User: The target is a bacterial protein annotated as "RNA signal recognition particle 4.5S RNA".

Target sequence: MSHYVDGFVVPVPIGKIDAYRVMAEEAGKIWLEHGALQFIESIADDVKPGKVTSFPQSVQLQEGETVAFSWILYESREQRDAVNAKVMEDPRLKALMEKAEPPFDAKRMFFGGFATIVELARA

Starting minibinder, 65 residues: PPKPTAKQLVDIAYRVLAKAASGDDDYGRDVEILERHKKSPKSNLLAYWMVITAINAAREAEAAR

Folding the sequences together gives this model.
């Protein structure tokens, strides 16, 4: 059975990167506890606008913002669905949601599930 | 009626997800509420994720019937 990936592209105000990191770390621990294999958050470093499209264009990036590129790895599509259901009902995630203060433009964020078609790793 | 809060939308989203997972198809009105207000949690990334995830789960369950 192939692994499965949820991918995310998120516009993040530069002044809010630390708040984003704290929220993401707390959320990621909850995902891992419920069975996710890996949880990665990363911030643009060598990312350029494109002529047709690019990471910044995909989220209509504004002045003063950067892009987060993030993913969650799961054992299978079925395991991913089970993990997400448990995460969604977890009181710690609900509490984290209620604490999240700074204005992020969530409407420009996008995400989705991907079936892996190649999985190579150095041992 | 007033617009649902982000917390209310998340509670609805969880209910939809639980019903879709259990084969209970009594979530049509809840999904309509989520669709109508899915942009309301615009400053709360987790709430937005929850709402969209629940809508997608319901659509997939309907398609699988």
């Amino acid at each position: 059975m192939s692994h499965y990936v949820d991918g995310f592209v998120v516009p993040v105000p530069i002044g809010k990167i630390d708040a984003y990191r704290v929220m993401a770390e707390e959320a990621g621990k909850i995902w891992l506890e419920h069975g996710a294999l890996q949880f990665i958050e990363s911030i643009a470093d060598d990312v350029k606008p494109g002529k047709v499209t690019s990471f910044p264009q995909s989220v209509q990036l504004q002045e003063g913002e950067t892009v987060a590129f993030s993913w969650i790895l799961y054992e299978s599509r079925e395991q991913r669905d089970a993990v997400n259901a448990k995460v969604m009902e977890d009181p710690r995630l609900k509490a984290l949601m209620e604490k999240a203060e700074p204005p992020f433009d969530a409407k420009r964020m996008f995400f989705g599930g991907f079936a892996t078609i190649v999985e190579l790793a150095r041992a | 009626p007033p617009k649902p809060t982000a917390k209310q939308l998340v509670d609805i989203a969880y209910r939809v997800l639980a019903k879709a997972a259990s084969g209970d198809d009594d979530y049509g009105r809840d999904v309509e509420i989520l669709e109508r207000h899915k942009k309301s949690p615009k400053s709360n990334l987790l709430a937005y994720w929850m709402v969209i995830t629940a809508i997608n789960a319901a659509r997939e369950a309907e398609a699988a019937r």

How does this design sit?

Expert: Binder helix 3 lays L45, L46, Y48, W49 and I52 against a largely hydrophobic surface, while its E60 pairs with target R77. Helix 1 covers target A85, M88 and M97, and loop residues K42 and N44 hydrogen-bond to the target's backbone. Every structure here, and every gain, loss or tie, is computed rather than measured.

User: Which way does the binder mutation L17→Y move binding?

Expert: Sharply upward, by prediction. In helix 1, leucine rests on target A85 and M88. Tyrosine keeps both, reaches target N84 and hydrogen-bonds to the D81 backbone, so its length and polar tip probably suit this site. This variant becomes the parent for further mutations.

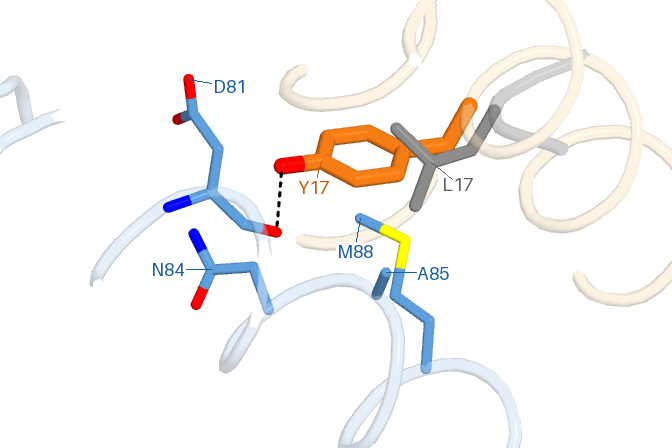
L17→Y beside target D81, N84, A85 and M88, with the old side chain gray, the new one orange and target residues blue. Throughout, dashed lines are the polar contacts of just the one model drawn; the description keeps to bonds found in a majority of the models.

User: Does K42→M with N44→V compromise binding relative to the parent?

Expert: Yes, predicted binding suffers badly. These loop residues hydrogen-bond to the backbone of target A106 and M97, respectively, and the variant has no reliable placement. The pair alone cannot show which mutation is responsible.

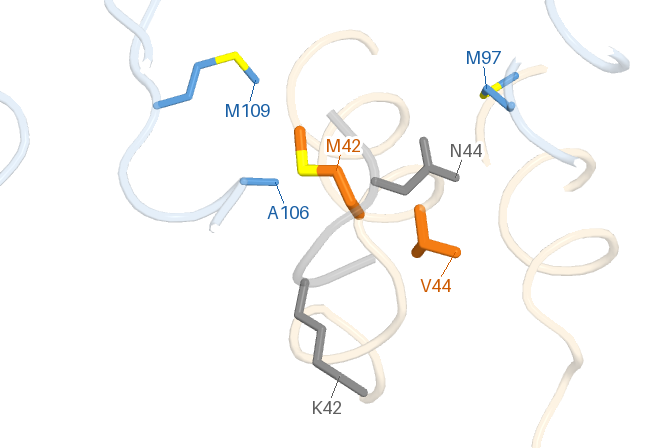
K42→M and N44→V, overlaid on the parent's pose near target M97, A106 and M109.

User: In the model, does E60→F tighten or loosen the complex?

Expert: It loosens the modelled complex greatly, leaving its arrangement uncertain. Phenylalanine cannot replace glutamate's salt bridge to target R77, which suggests that the charge matters.

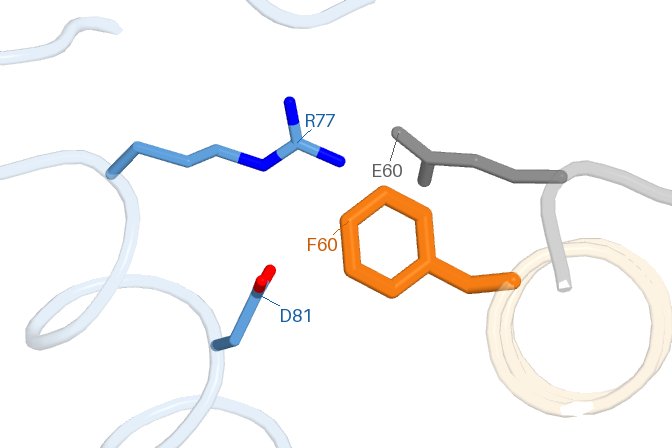
E60→F near target R77 and D81.

User: Is A21→R with K39→D an upgrade or a downgrade?

Expert: A predicted upgrade, and the new parent. Neither old residue has a steady contact in the preceding parent. In helix 1, R21 now meets target D81, A82 and A85 and hydrogen-bonds to the D81 backbone. In the loop, D39 lies against target K107, plausibly helped by their opposite charges. Either mutation could supply the gain.

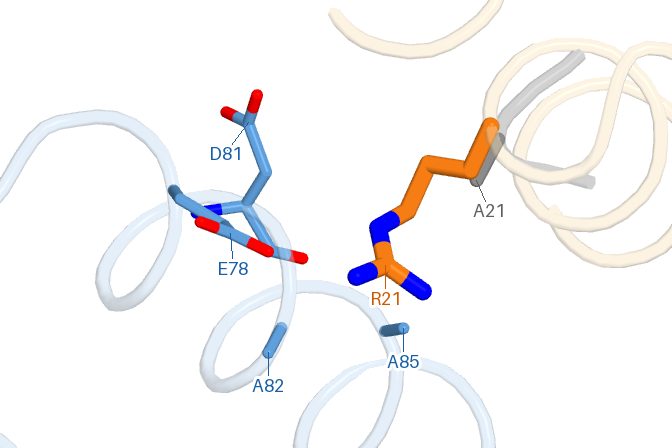
A21→R beside target E78, D81, A82 and A85.

User: Would N44→E count as affinity maturation?

Expert: No, expected affinity erodes severely. Glutamate only grazes target M97, losing asparagine's hydrogen bond, and binder R21 loses its bond to target D81. A likely reason is that an amide can donate a hydrogen bond to a backbone carbonyl, whereas a carboxylate cannot.

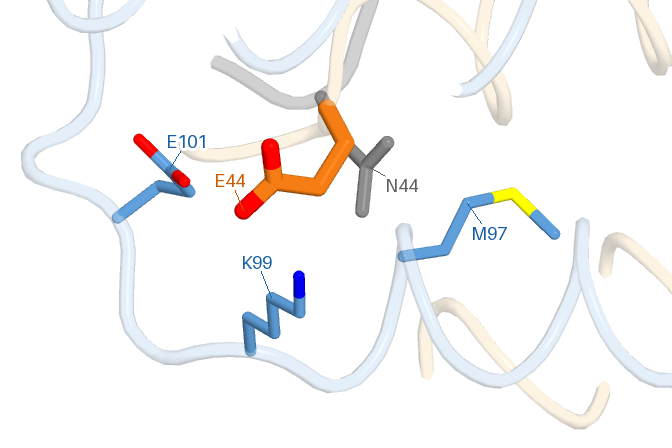
N44→E near target M97, K99 and E101.

User: In which direction does W49→L take binding?

Expert: Steeply downward, in the prediction. From helix 3, tryptophan spans target F8, W31, N84, M88 and F111. Leucine is probably too small for that pocket, and no dependable complex emerges.

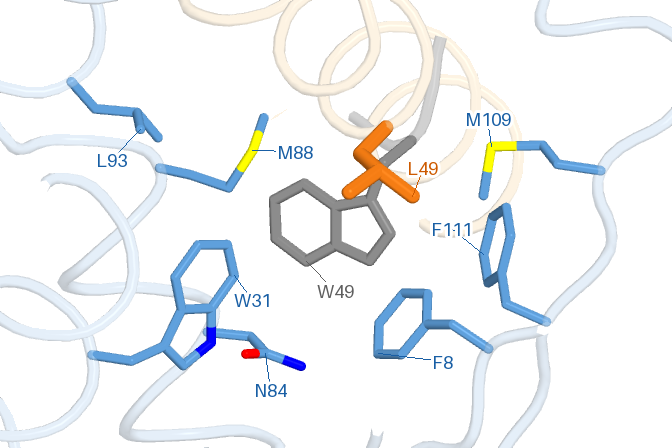
W49→L among target F8, W31, N84, M88 and F111.

User: Does N44→V alone compromise binding?

Expert: Yes, the computed loss is large, and the binder's position becomes unclear. Valine's side chain cannot hydrogen-bond to target M97, which again points to the amide. This mutation could account for the earlier loss without K42→M.

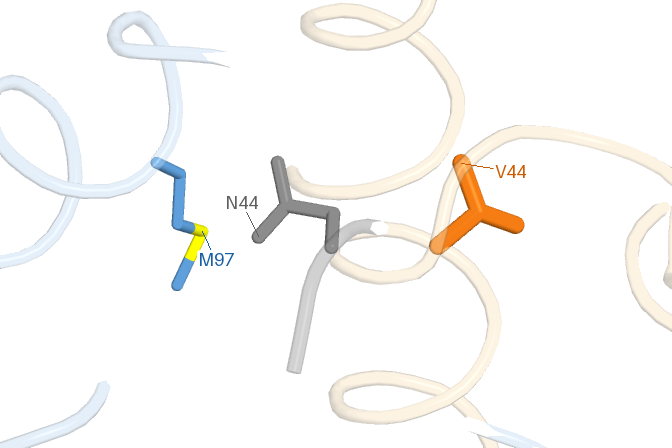
N44→V, overlaid on the parent's pose beside target M97.

User: Does M50→G make the complex tighter or looser?

Expert: Neither; modelled binding is about the same, so the parent stays. Glycine gives up most of this helix 3 position's packing on target M88 and M97, and binder Y14 and Y17 lose hydrogen bonds. Binder V10 gains contact with target K94 and E98, perhaps compensating.

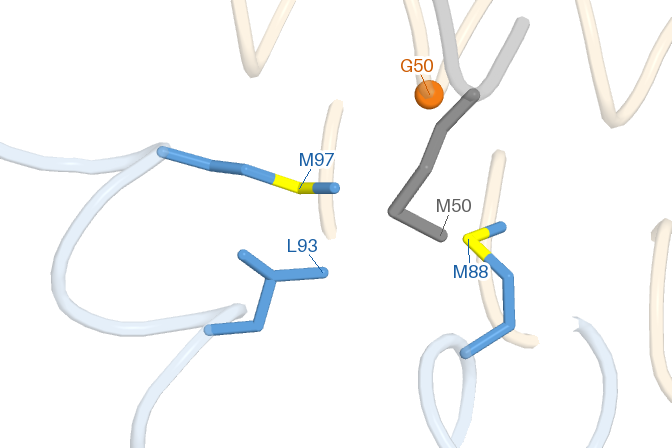
M50→G near target M88, L93 and M97.

User: Is W49→G with I52→E a step up or down?

Expert: A long step down in predicted binding, with no trustworthy pose. Glycine removes the pocket-filling ring, and glutamate puts a charge where isoleucine meets target F111. Both seem unfavorable, but their effects are not separated.

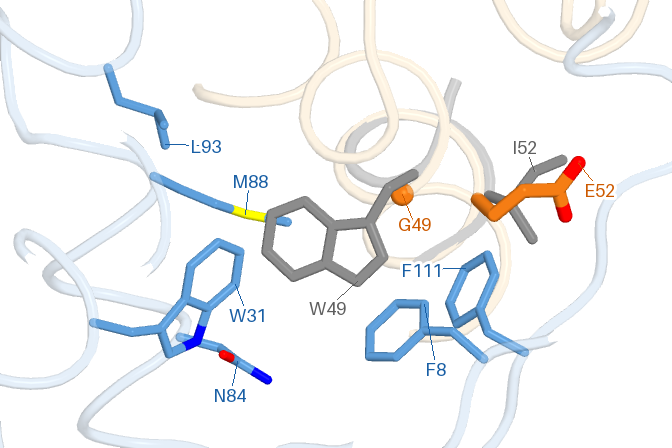
W49→G and I52→E near target F8, W31, M88 and F111.

User: Would M50→E with E60→W mature affinity?

Expert: No, predicted affinity falls heavily, and the binder finds no convincing placement. One mutation brings charge to the methionine contact with target M88 and M97, and the other removes target R77's salt-bridge partner. Either may contribute.

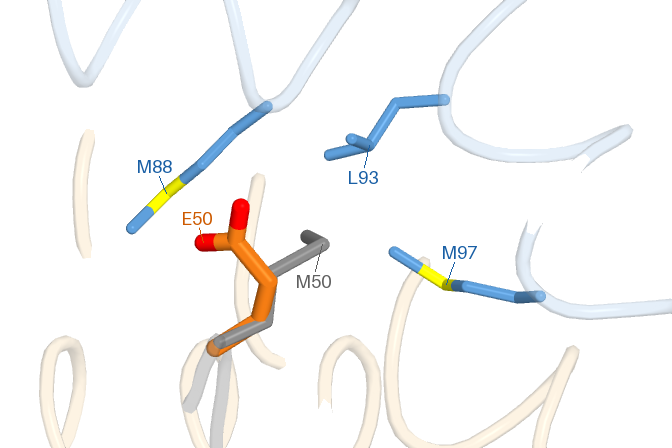
M50→E, overlaid on the parent's pose near target M88, L93 and M97.

User: Where does binding go with I52→V and E60→F?

Expert: Far downward in the model, with the pose unresolved. Valine shortens the side chain facing target F111, and phenylalanine cannot pair with target R77. Since E60→F is damaging alone, this says little about valine.

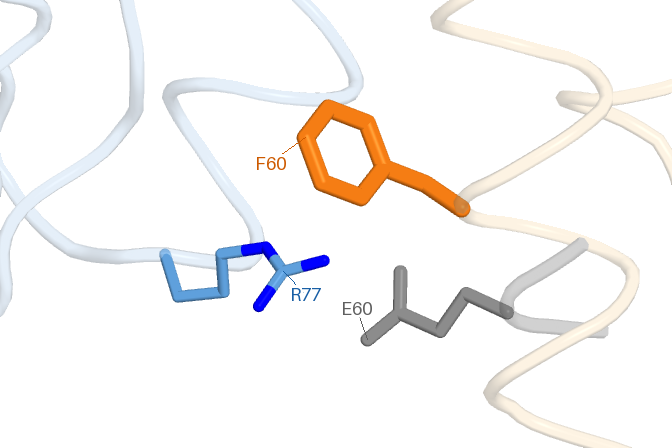
E60→F beside target R77.

User: Does Y48→R with W49→F compromise binding?

Expert: Yes, it is predicted to weaken. In helix 3, R48 hydrogen-bonds to the backbone of target A106 but loses tyrosine's contact with F111. F49 keeps target F8, W31 and F111 but misses N84 and M88. A smaller aromatic seems to fill the pocket only partly, though either mutation may carry the cost.

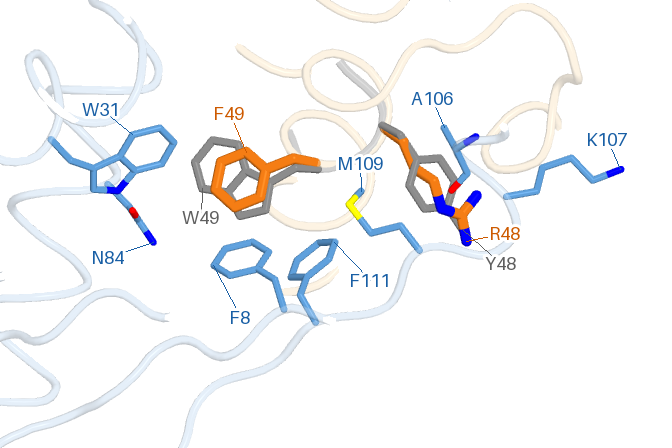
Y48→R and W49→F among target F8, W31, N84, A106 and F111.

User: Do S43→V and E60→K tighten or loosen the complex?

Expert: They loosen the modelled complex drastically, and the binder sits differently. Loop position 43 now brushes target M88 instead of E101, P102 and F104. K60 has no steady partner, consistent with a positive charge being unsuitable opposite target R77, although neither mutation is isolated.

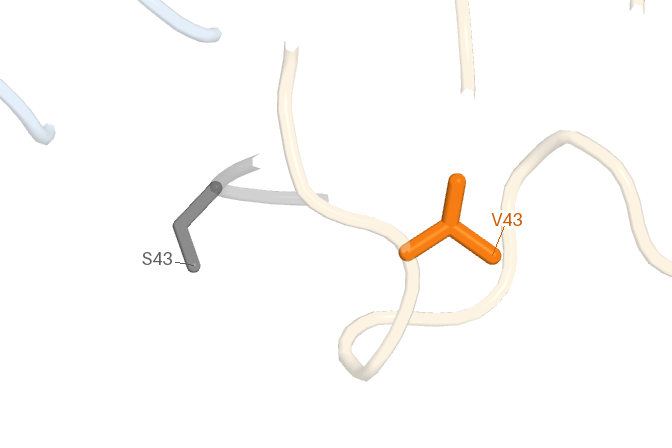
S43→V with the old binder overlaid on the new pose, and no target residue near enough to draw.

User: Is S43→L with M50→G an upgrade or a downgrade?

Expert: A computed upgrade, which becomes the parent. L43 only skims target A106, and G50 scarcely reaches target M88 and M97. Binder V10 gains target K94 and E98, while binder Y14, Y17 and R21 lose hydrogen bonds. M50→G alone is neutral, so leucine appears to help, at least alongside glycine, but the contacts do not explain how.

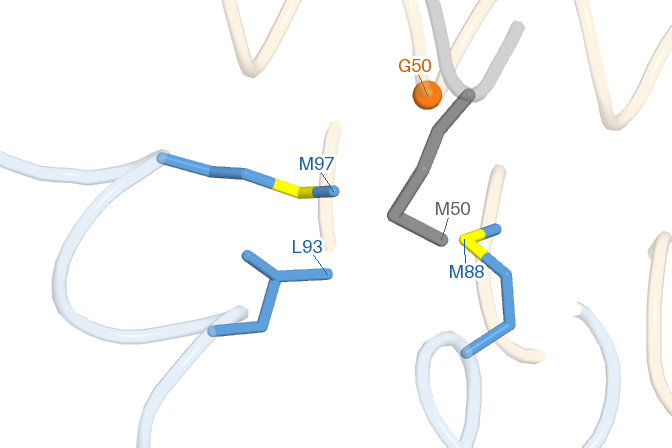
M50→G beside target M88, L93 and M97.

User: Would K7→M with L46→A be affinity-maturing?

Expert: No, expected affinity erodes. In helix 1, M7 keeps contact with target E98 and removes a like charge near target K94. Binder L46 touches target A27, W31, L93, L96 and M97, whereas alanine retains only M97. Lost packing may outweigh the hydrogen bonds that helix 1 regains, but neither mutation is tested alone.

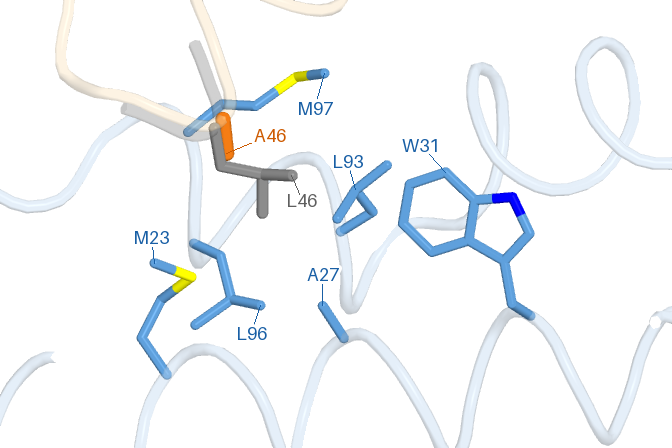
L46→A among target A27, W31, L93, L96 and M97.

User: Which way do D11→N and Y14→V shift binding?

Expert: Neither way appreciably, by prediction, so the parent stays. In helix 1, N11 loses the salt bridge to target K94 but also the like charge near target E98. V14 keeps target M88 and sheds tyrosine's other contacts, while binder Y17 regains its bond to target D81. These changes may offset each other.

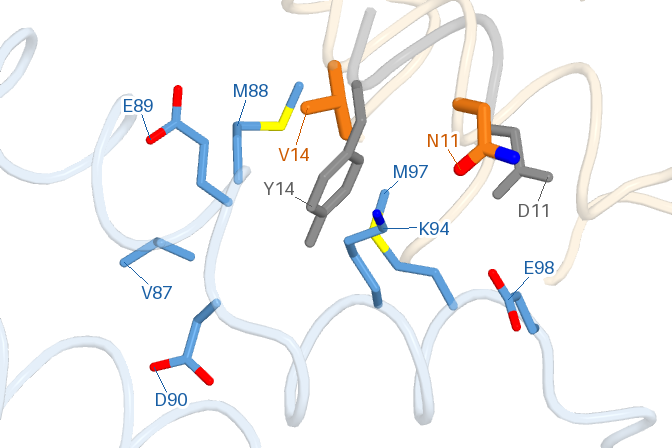
D11→N and Y14→V near target M88, E89, K94 and E98.

User: Which design comes out best overall?

Expert: The one carrying L17→Y, A21→R, K39→D, S43→L and M50→G. It is predicted to bind far better than the start, with a confidently modelled interface.

Its sequence: PPKPTAKQLVDIAYRVYAKARSGDDDYGRDVEILERHKDSPKLNLLAYWGVITAINAAREAEAAR

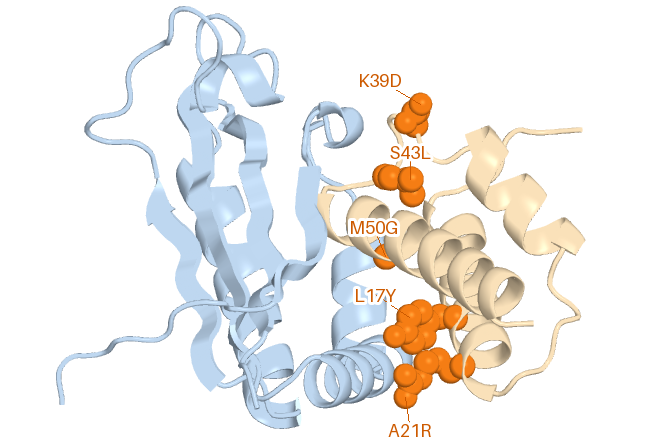
The final complex, with the target pale blue, the binder pale orange and side chains that differ from the start as orange spheres.

User: What does this target want from a binder?

Expert: The predictions favor a hydrophobic face on helix 3, centered on a large aromatic, W49, against target F8, W31, M88 and F111. Binder L45, L46, Y48 and I52 surround it, though the case for them rests on contacts or paired mutations. Polar anchors flank this face: an amide at binder position 44 for the backbone around target M97, and an acid at 60 for target R77.

On helix 1, they favor tyrosine at 17, lying over target N84, A85 and M88. Binder R21 with D39, and L43 with G50, help as pairs. Position 50 can do without a side chain, and 11 and 14 tolerate a joint change.

The changes to avoid, by these predictions, are shrinking W49, replacing N44 with a side chain that cannot donate a hydrogen bond, and swapping E60 for an aromatic or positive residue. Less certainly, they also disfavor trimming L46 or adding charge to the hydrophobic face.